# Antibody substitutions against an AraC-family regulator

The target was an AraC-family transcriptional regulator from Desulfosporosinus sp. I2, possibly a single domain of it. Its site spanned several helices and a loop bearing a tyrosine.

Target sequence: MSKYSLIRQFENSLGLSPHQYIINLRVNYAKNLLKGNKSISEIAVESAFYDQSHFIKCFKEYTGVTPKKYKN

Starting antibody Fv: VH: QVQLQQSRAELARPGASVKMSCKASGYTFTDNFMQWVKQRPGQALEWIGYILMKNGKFKNNQKFKDKATLTADKSSSTAYMQLSSLTSDDSAVYYCARKDSDKGYWGQGTTLTVSS VL: DIVLTQSPAILSVTPGDSVSLSCRASQSIGSYLHWYQQRSHESPRLLITYANQRASGIPSRFSGNGSGTDFTLNINSVETEDFGMYFCQQVFILPATFGGGTKLEIK

Predicted starting complex, target first:
């Protein structure tokens, strides 16, 4: 099953647009990395964001807080 | 205030390798991404990849996976790109760039000419 | 890879005209699109981030709008320094592809 076929299946279950669903997956992956000791910029790279500001914007959009605030 | 200074133009033969540099000066955060972009004469911009200056982690466009190698020297605030197995298709201007919030910074470009 | 299609390829105008440049994505990218200006023999210059947010120092005659797949860069009352190339870039999914560009030239 392709990545995009799997995304469509989860989108149908969650009621999200395709781009919203992809961002949601990446943000949830980043939440798990925030439990550890990695810096915000390292998490942005590992979560395949374009840059740190892109990561912060997406994270805040989907969680309501910045990655820094979420981490404590 | 931030300036990106790129290394001088390069002339190379097919099959060779070149390594170009991009040095950040002025007030800069080392915890930032350095983007690399290719532009052939009269053509569109092409994203090569980026490197995180802090620790050297990177992402490449798959198209450039075996062509471009990105490295960084945090202590000198310098990013490097090595292009290998050069062909005439590699003749282009190569830019480094970074974005700090709503400010964009671009180097002046390094022109690479590959000719026999 | 996400393809960005810019139109028109060439736009010929007289200073003072108002223009709109189009960028269309092959799939939805939300608002994750940047616009750049490149004058002849110069490096690109960041104009707009995230579809509609002007970068620092960019004149108010530049504005952007759109989301999803259809995006527009607007230039109200074109000035002589505005002639050159305009590129869009999507930053939603790596590789962060660019459009083919629109050349804004004097009529």
């Amino acid at each position: 099953m392709s990545k995009y076929s799997l995304i469509r299946q989860f989108e149908n279950s969650l009621g999200l647009s395709p781009h919203q669903y992809i961002i949601n997956l990446r943000v949830n992956y980043a939440k798990n990395l925030l439990k550890g000791n990695k810096s915000i910029s390292e998490i942005a790279v590992e979560s395949a964001f374009y840059d740190q500001s892109h990561f912060i914007k997406c994270f805040k959009e989907y969680t309501g807080v910045t990655p820094k605030k979420y981490k404590n | 205030q931030v300036q990106l200074q790129q290394s001088r133009a390069e002339l190379a033969r097919p099959g060779a390798s070149v390594k170009m540099s991009c040095k950040a000066s002025g007030y800069t955060f080392t915890d930032n991404f350095m983007q690399w972009v290719k532009q052939r004469p009269g053509q569109a911009l092409e994203w090569i990849g980026y490197i995180l200056m802090k620790n050297g982690k990177f992402k490449n466009n798959q198209k450039f996976k075996d062509k471009a190698t990105l490295t960084a020297d945090k202590s000198s605030s310098t990013a490097y790109m090595q292009l290998s197995s050069l062909t005439s298709d590699d003749s282009a201007v190569y830019y480094c760039a970074r974005k700090d919030s709503d400010k964009g910074y671009w180097g002046q470009g390094t022109t690479l000419t590959v000719s026999s | 890879d996400i393809v960005l299609t810019q139109s028109p390829a060439i736009l010929s105008v007289t200073p003072g005209d108002s223009v709109s440049l189009s960028c269309r994505a092959s799939q939805s990218i939300g608002s994750y699109l940047h616009w750049y200006q490149q004058r002849s023999h110069e490096s690109p210059r960041l104009l707009i981030t995230y579809a509609n947010q002007r970068a620092s120092g960019i004149p108010s005659r530049f504005s952007g709008n759109g989301s999803g797949t259809d995006f527009t860069l607007n230039i109200n009352s074109v000035e002589t320094e505005d002639f050159g190339m305009y590129f869009c870039q999507q930053v939603f999914i790596l590789p962060a592809t660019f459009g083919g560009g629109t050349k804004l030239e004097i009529k």

Structures and binding changes were computed, not measured, and reflect a model's assessment of each variant's interface. Numbering is sequential along each chain. Binder residues are marked VH or VL, and unmarked residues are the target's.

## 1. VH K57→T and VL F92→W

This variant's predicted interaction lost strength against the starting design. VH K57 had formed a salt bridge with target E46, whereas threonine lay against V45. VL W92 kept the phenylalanine's contacts with H19, I22, I23 and R26. Either the lost charge pair or the bulkier ring may have been responsible.

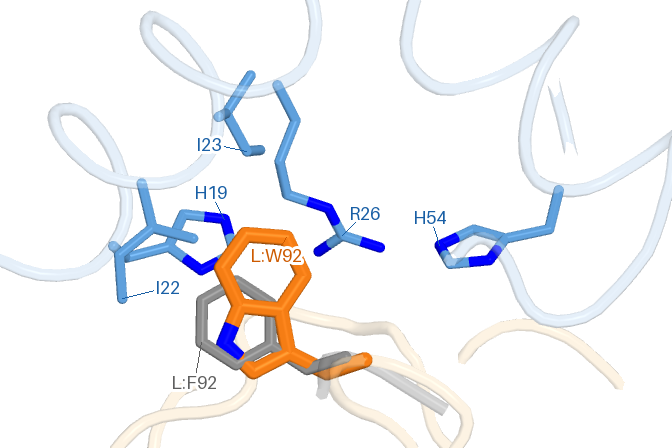
VL F92→W beside target H19, I22, I23 and R26, with the old side chain gray, the new one orange and target residues blue. In every panel, a dashed line is a polar contact in that particular model; the description keeps to bonds found in a majority of the models.

## 2. VH F33→Q and VL G30→Y

As modelled, these substitutions were a large loss for binding. VH F33 had rested against target V45, Y50, D51 and Q52, while VL G30 only grazed H19. The variant could not be placed reliably. Glutamine plausibly replaced the broad aromatic surface poorly, although the added tyrosine may also have interfered.

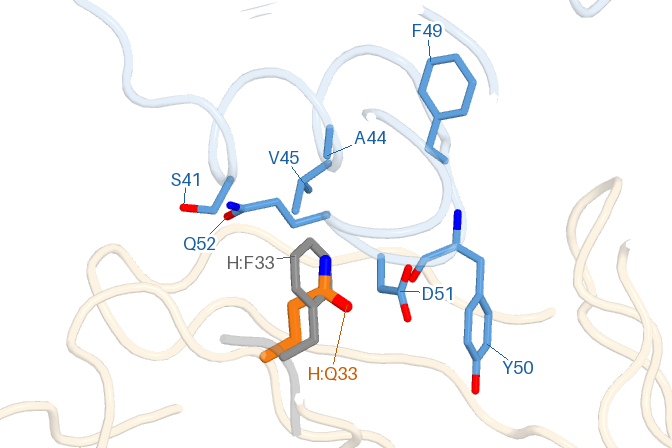
VH F33→Q with target V45, Y50, D51 and Q52.

## 3. VH K57→L and VL I29→V

According to the structural model, this pair increased binding, and it became the working design. VH L57, in CDR-H2, gave up the salt bridge to target E46 and settled against E42. VL I29 had only brushed H19, and valine made no consistent contact. Leucine may have suited the carbon portion of the glutamate side chain, but neither substitution was tested alone.

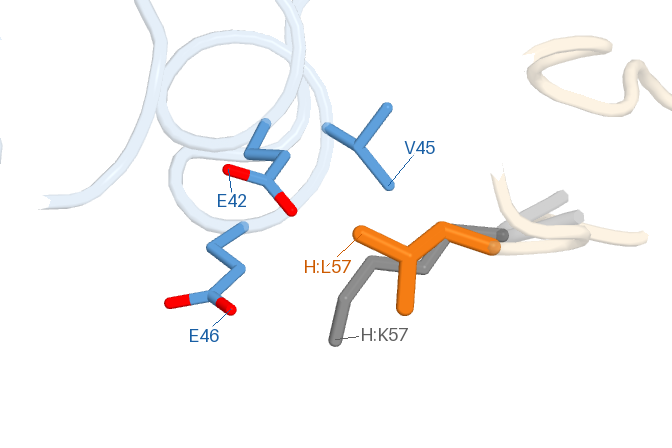
VH K57→L with target E42, V45 and E46.

## 4. VH K99→R and VL F92→H

With these substitutions, predicted binding went down sharply and the antibody adopted a different pose. VH K99 had paired with target D51 and hydrogen-bonded to S53, but arginine lay at S13 and G15. VL H92 left the phenylalanine's patch around H19, I22 and I23, and only skimmed S17 and Q20. Because the whole pose moved, these contacts did not reveal the cause.

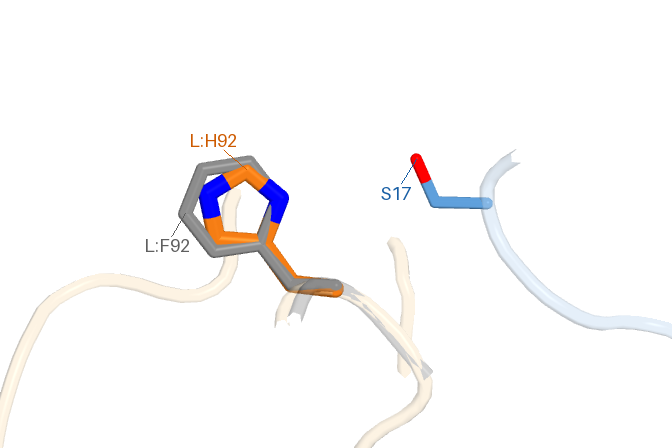
VL F92→H near target S17, with the old binder laid onto the new pose.

## 5. VL V91→I and VL F92→S

The modelled interaction gained strength, and both CDR-L3 substitutions joined the working design. VL I91 kept valine's packing on target Y50 and its backbone hydrogen bond to H54, and added packing against H54. VL S92 exchanged aromatic packing for a hydrogen bond to H19, while its backbone still bonded to R26. Elsewhere, VH Y50 gained contact with F49, and VH K59 with A48. Together, the longer and shorter side chains may have seated the antibody more snugly.

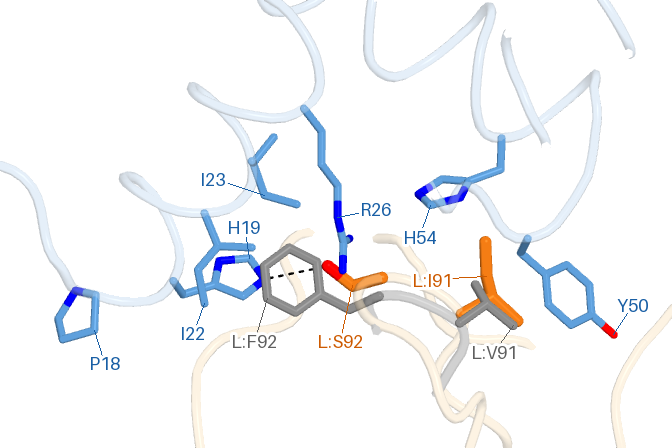
VL V91→I and VL F92→S with target H19, R26, Y50 and H54.

## 6. VL Y50→K and VL A96→Y

In the prediction, this pair was a heavy loss for binding, leaving no dependable pose. VL Y50 had hydrogen-bonded to target S53 and the H54 backbone and leaned on K57, which a lysine might repel. The small VL A96 had sat against target Y50, where a second ring may not have fitted.

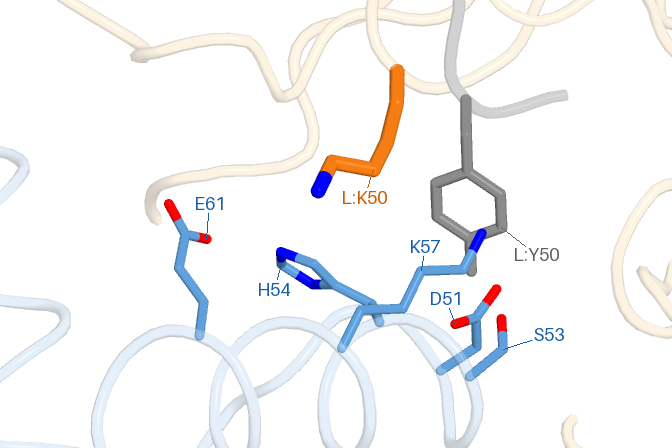
VL Y50→K with target S53, H54 and K57.

## 7. VL V29→G and VL L94→Y

The model indicated that these substitutions greatly decreased binding. VL L94 had packed against target A48 and Y50, whereas tyrosine merely grazed R26. VL position 29 stayed marginal to H19. Contacts shifted elsewhere too, with VH Y50 losing F49. The loss of leucine's nonpolar fit against the target loop seemed the likelier cause.

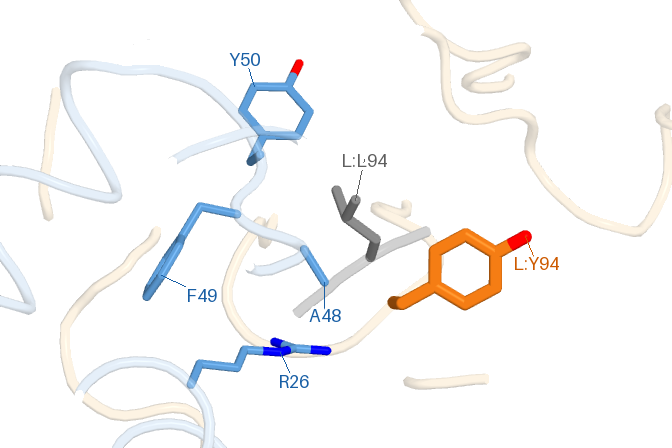
VL L94→Y with target R26, A48 and Y50.

## 8. VH K54→T and VH L57→W

When these substitutions were made, predicted binding stayed about level, and neither was kept. VH T54 lost lysine's hydrogen bonds to target S39 and S41 and its contact with E42. VH W57 covered E42 and V45, as leucine had, and also reached K38 and E46. The wider packing may have offset the lost bonds, or both changes may have mattered little.

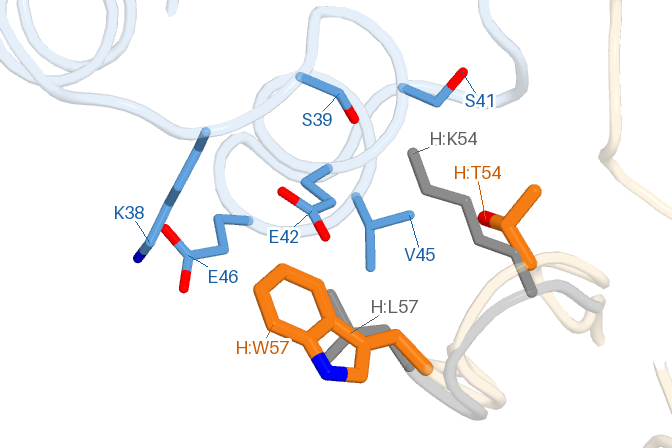
VH K54→T and VH L57→W with target K38, S39, S41, E42, V45 and E46.

## 9. VH M53→L and VH K99→R

The computed interaction roughly kept the strength of the working design, which stayed unchanged. Neither residue at VH position 53 engaged the target consistently. VH R99 preserved the salt bridge to D51 and added a hydrogen bond to S53. Arginine's acceptability here cast suspicion on VL F92→H in variant 4, although the backgrounds differed.

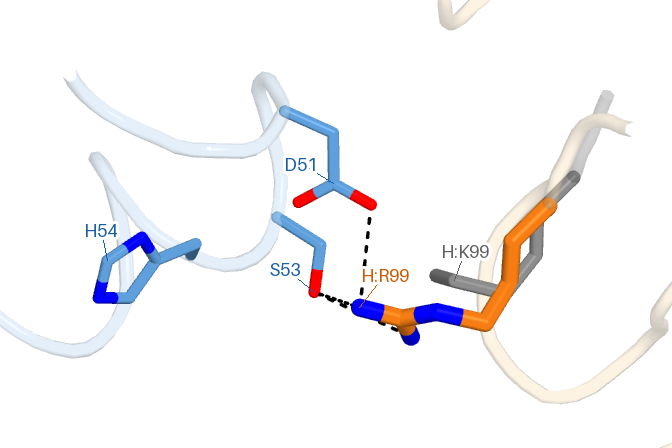
VH K99→R with target D51, S53 and H54.

## 10. VH Q35→W and VL Q89→Y

This pair amounted to a major loss of predicted binding, and its placement was uncertain. Both glutamines had packed against target Y50 and hydrogen-bonded to it, VH Q35 through the target's backbone. Two large aromatics probably crowded the tyrosine's pocket between the chains and disrupted those bonds.

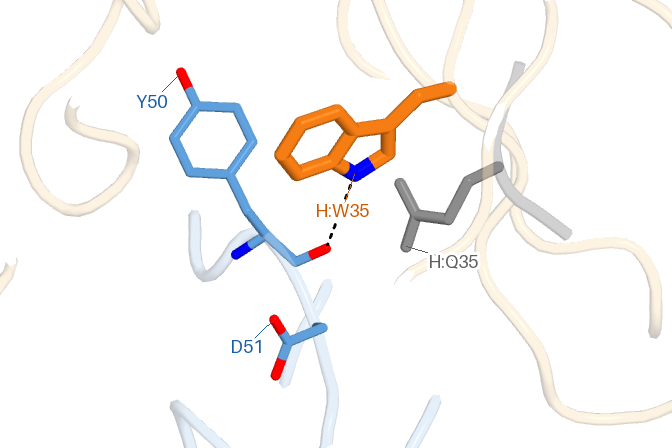
VH Q35→W with target Y50 and D51.

## 11. VL S28→E and VL Y50→V

By the model's account, these substitutions decreased binding steeply, and no reliable pose emerged. The VL S28 backbone had bonded to target H19. Valine lacked the reach and hydroxyl that VL Y50 had brought to S53, H54 and K57. Together with variant 6, this suggested that the tyrosine mattered, though neither variant isolated it.

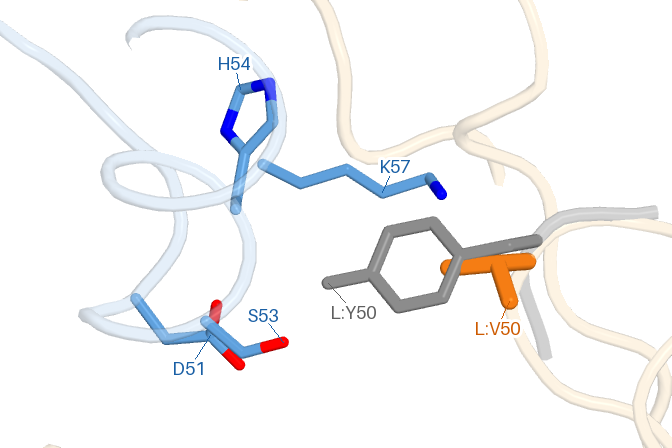
VL Y50→V with target S53, H54 and K57, the variant laid onto the earlier design's pose.

## 12. VH L57→I and VL I91→T

With this pair in place, expected binding fell far below that of the working design. VH L57 had covered target E42 and V45, and VL I91 had covered Y50 and H54. The new pose was too uncertain to interpret. Threonine may have been too polar beside those rings, or isoleucine's earlier branching may have fitted the helix poorly.

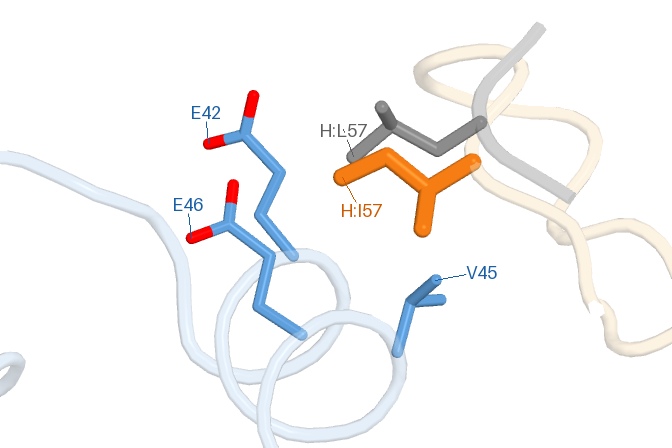
VH L57→I with target E42, V45 and E46, the variant laid onto the earlier design's pose.

## 13. VH T30→Y and VH Y50→E

The predicted interaction lost a great deal of strength. VH Y50 had packed against target V45, F49 and Y50 and bonded to the F49 backbone, but glutamate retained only the Y50 contact. VH F33 also lost target Y50, and VH K99 lost its salt bridge. VH T30 had scarcely reached Q52 and its replacement made no steady contact, so a charge in a largely nonpolar patch seemed the likelier problem.

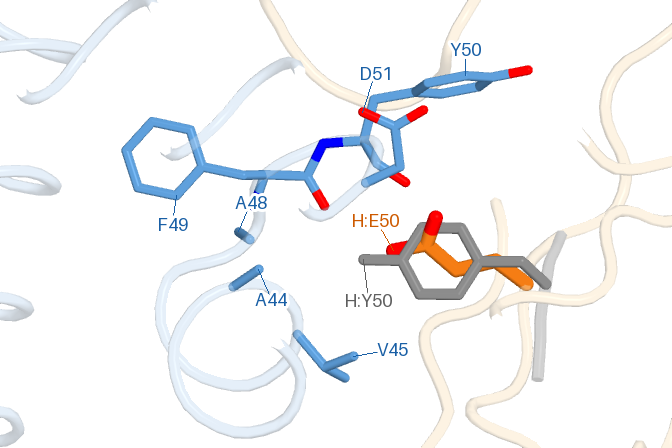
VH Y50→E with target V45, F49 and Y50.

## 14. VH Y50→W and VH L57→K

These substitutions were a large loss for modelled binding. VH W50 added a hydrogen bond to the target Y50 backbone but stopped packing against F49. VH K57 regained the E46 salt bridge, but left E42 and came near the like-charged K38. Altered packing and repulsion may have outweighed the added bonds.

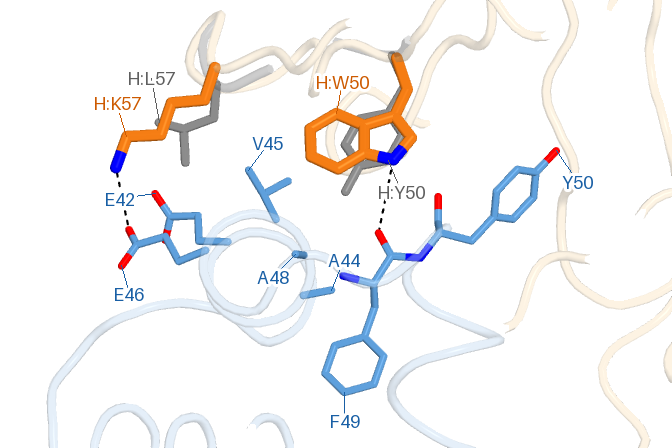
VH Y50→W and VH L57→K with target E42, E46, F49 and Y50.

## 15. VH Y50→H and VL L94→W

According to the model, this pair greatly decreased binding. VH H50 touched target Y50 and bonded to its backbone, but lost V45 and F49. VL W94 kept A48 and lost Y50, while VH K59 lost A48. Neither new ring appeared to follow the target loop as closely as the residue it replaced.

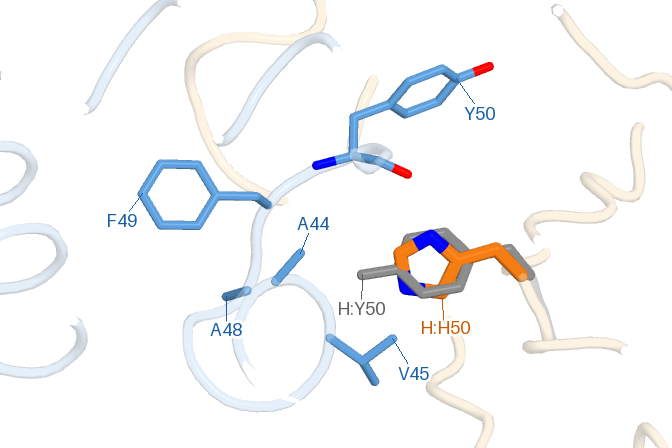
VH Y50→H with target V45, F49 and Y50.

## The final design and what the target favored

Variant 5 was the best overall, carrying VH K57→L with VL I29→V, V91→I and F92→S. Its interface was confidently modelled, and its predicted binding was far better than the starting design's.

Final sequence: VH: QVQLQQSRAELARPGASVKMSCKASGYTFTDNFMQWVKQRPGQALEWIGYILMKNGLFKNNQKFKDKATLTADKSSSTAYMQLSSLTSDDSAVYYCARKDSDKGYWGQGTTLTVSS VL: DIVLTQSPAILSVTPGDSVSLSCRASQSVGSYLHWYQQRSHESPRLLITYANQRASGIPSRFSGNGSGTDFTLNINSVETEDFGMYFCQQISILPATFGGGTKLEIK

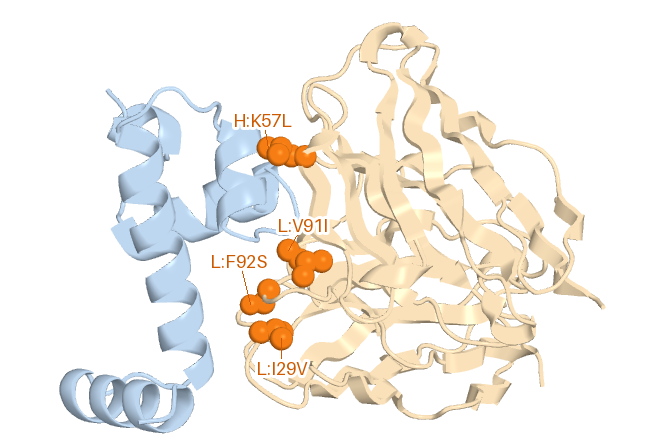
The final complex, with the target pale blue, the binder pale orange and side chains that differ from the start as orange spheres.

The predictions favored a close-fitting pocket around target Y50, with aromatics at VH F33, W47 and Y50, hydrogen-bonding glutamines at VH Q35 and VL Q89, and aliphatic side chains at VL I91, L94 and A96. Around it, they favored tyrosine at VL 50, a positive charge at VH 99 facing D51, leucine at VH 57 and a small polar serine at VL 92.

The changes to avoid were new bulky rings in the pocket, polar or charged replacements for its nonpolar lining, and removal of either chain's Y50. Since every variant paired two substitutions, these preferences for individual positions remained inferences.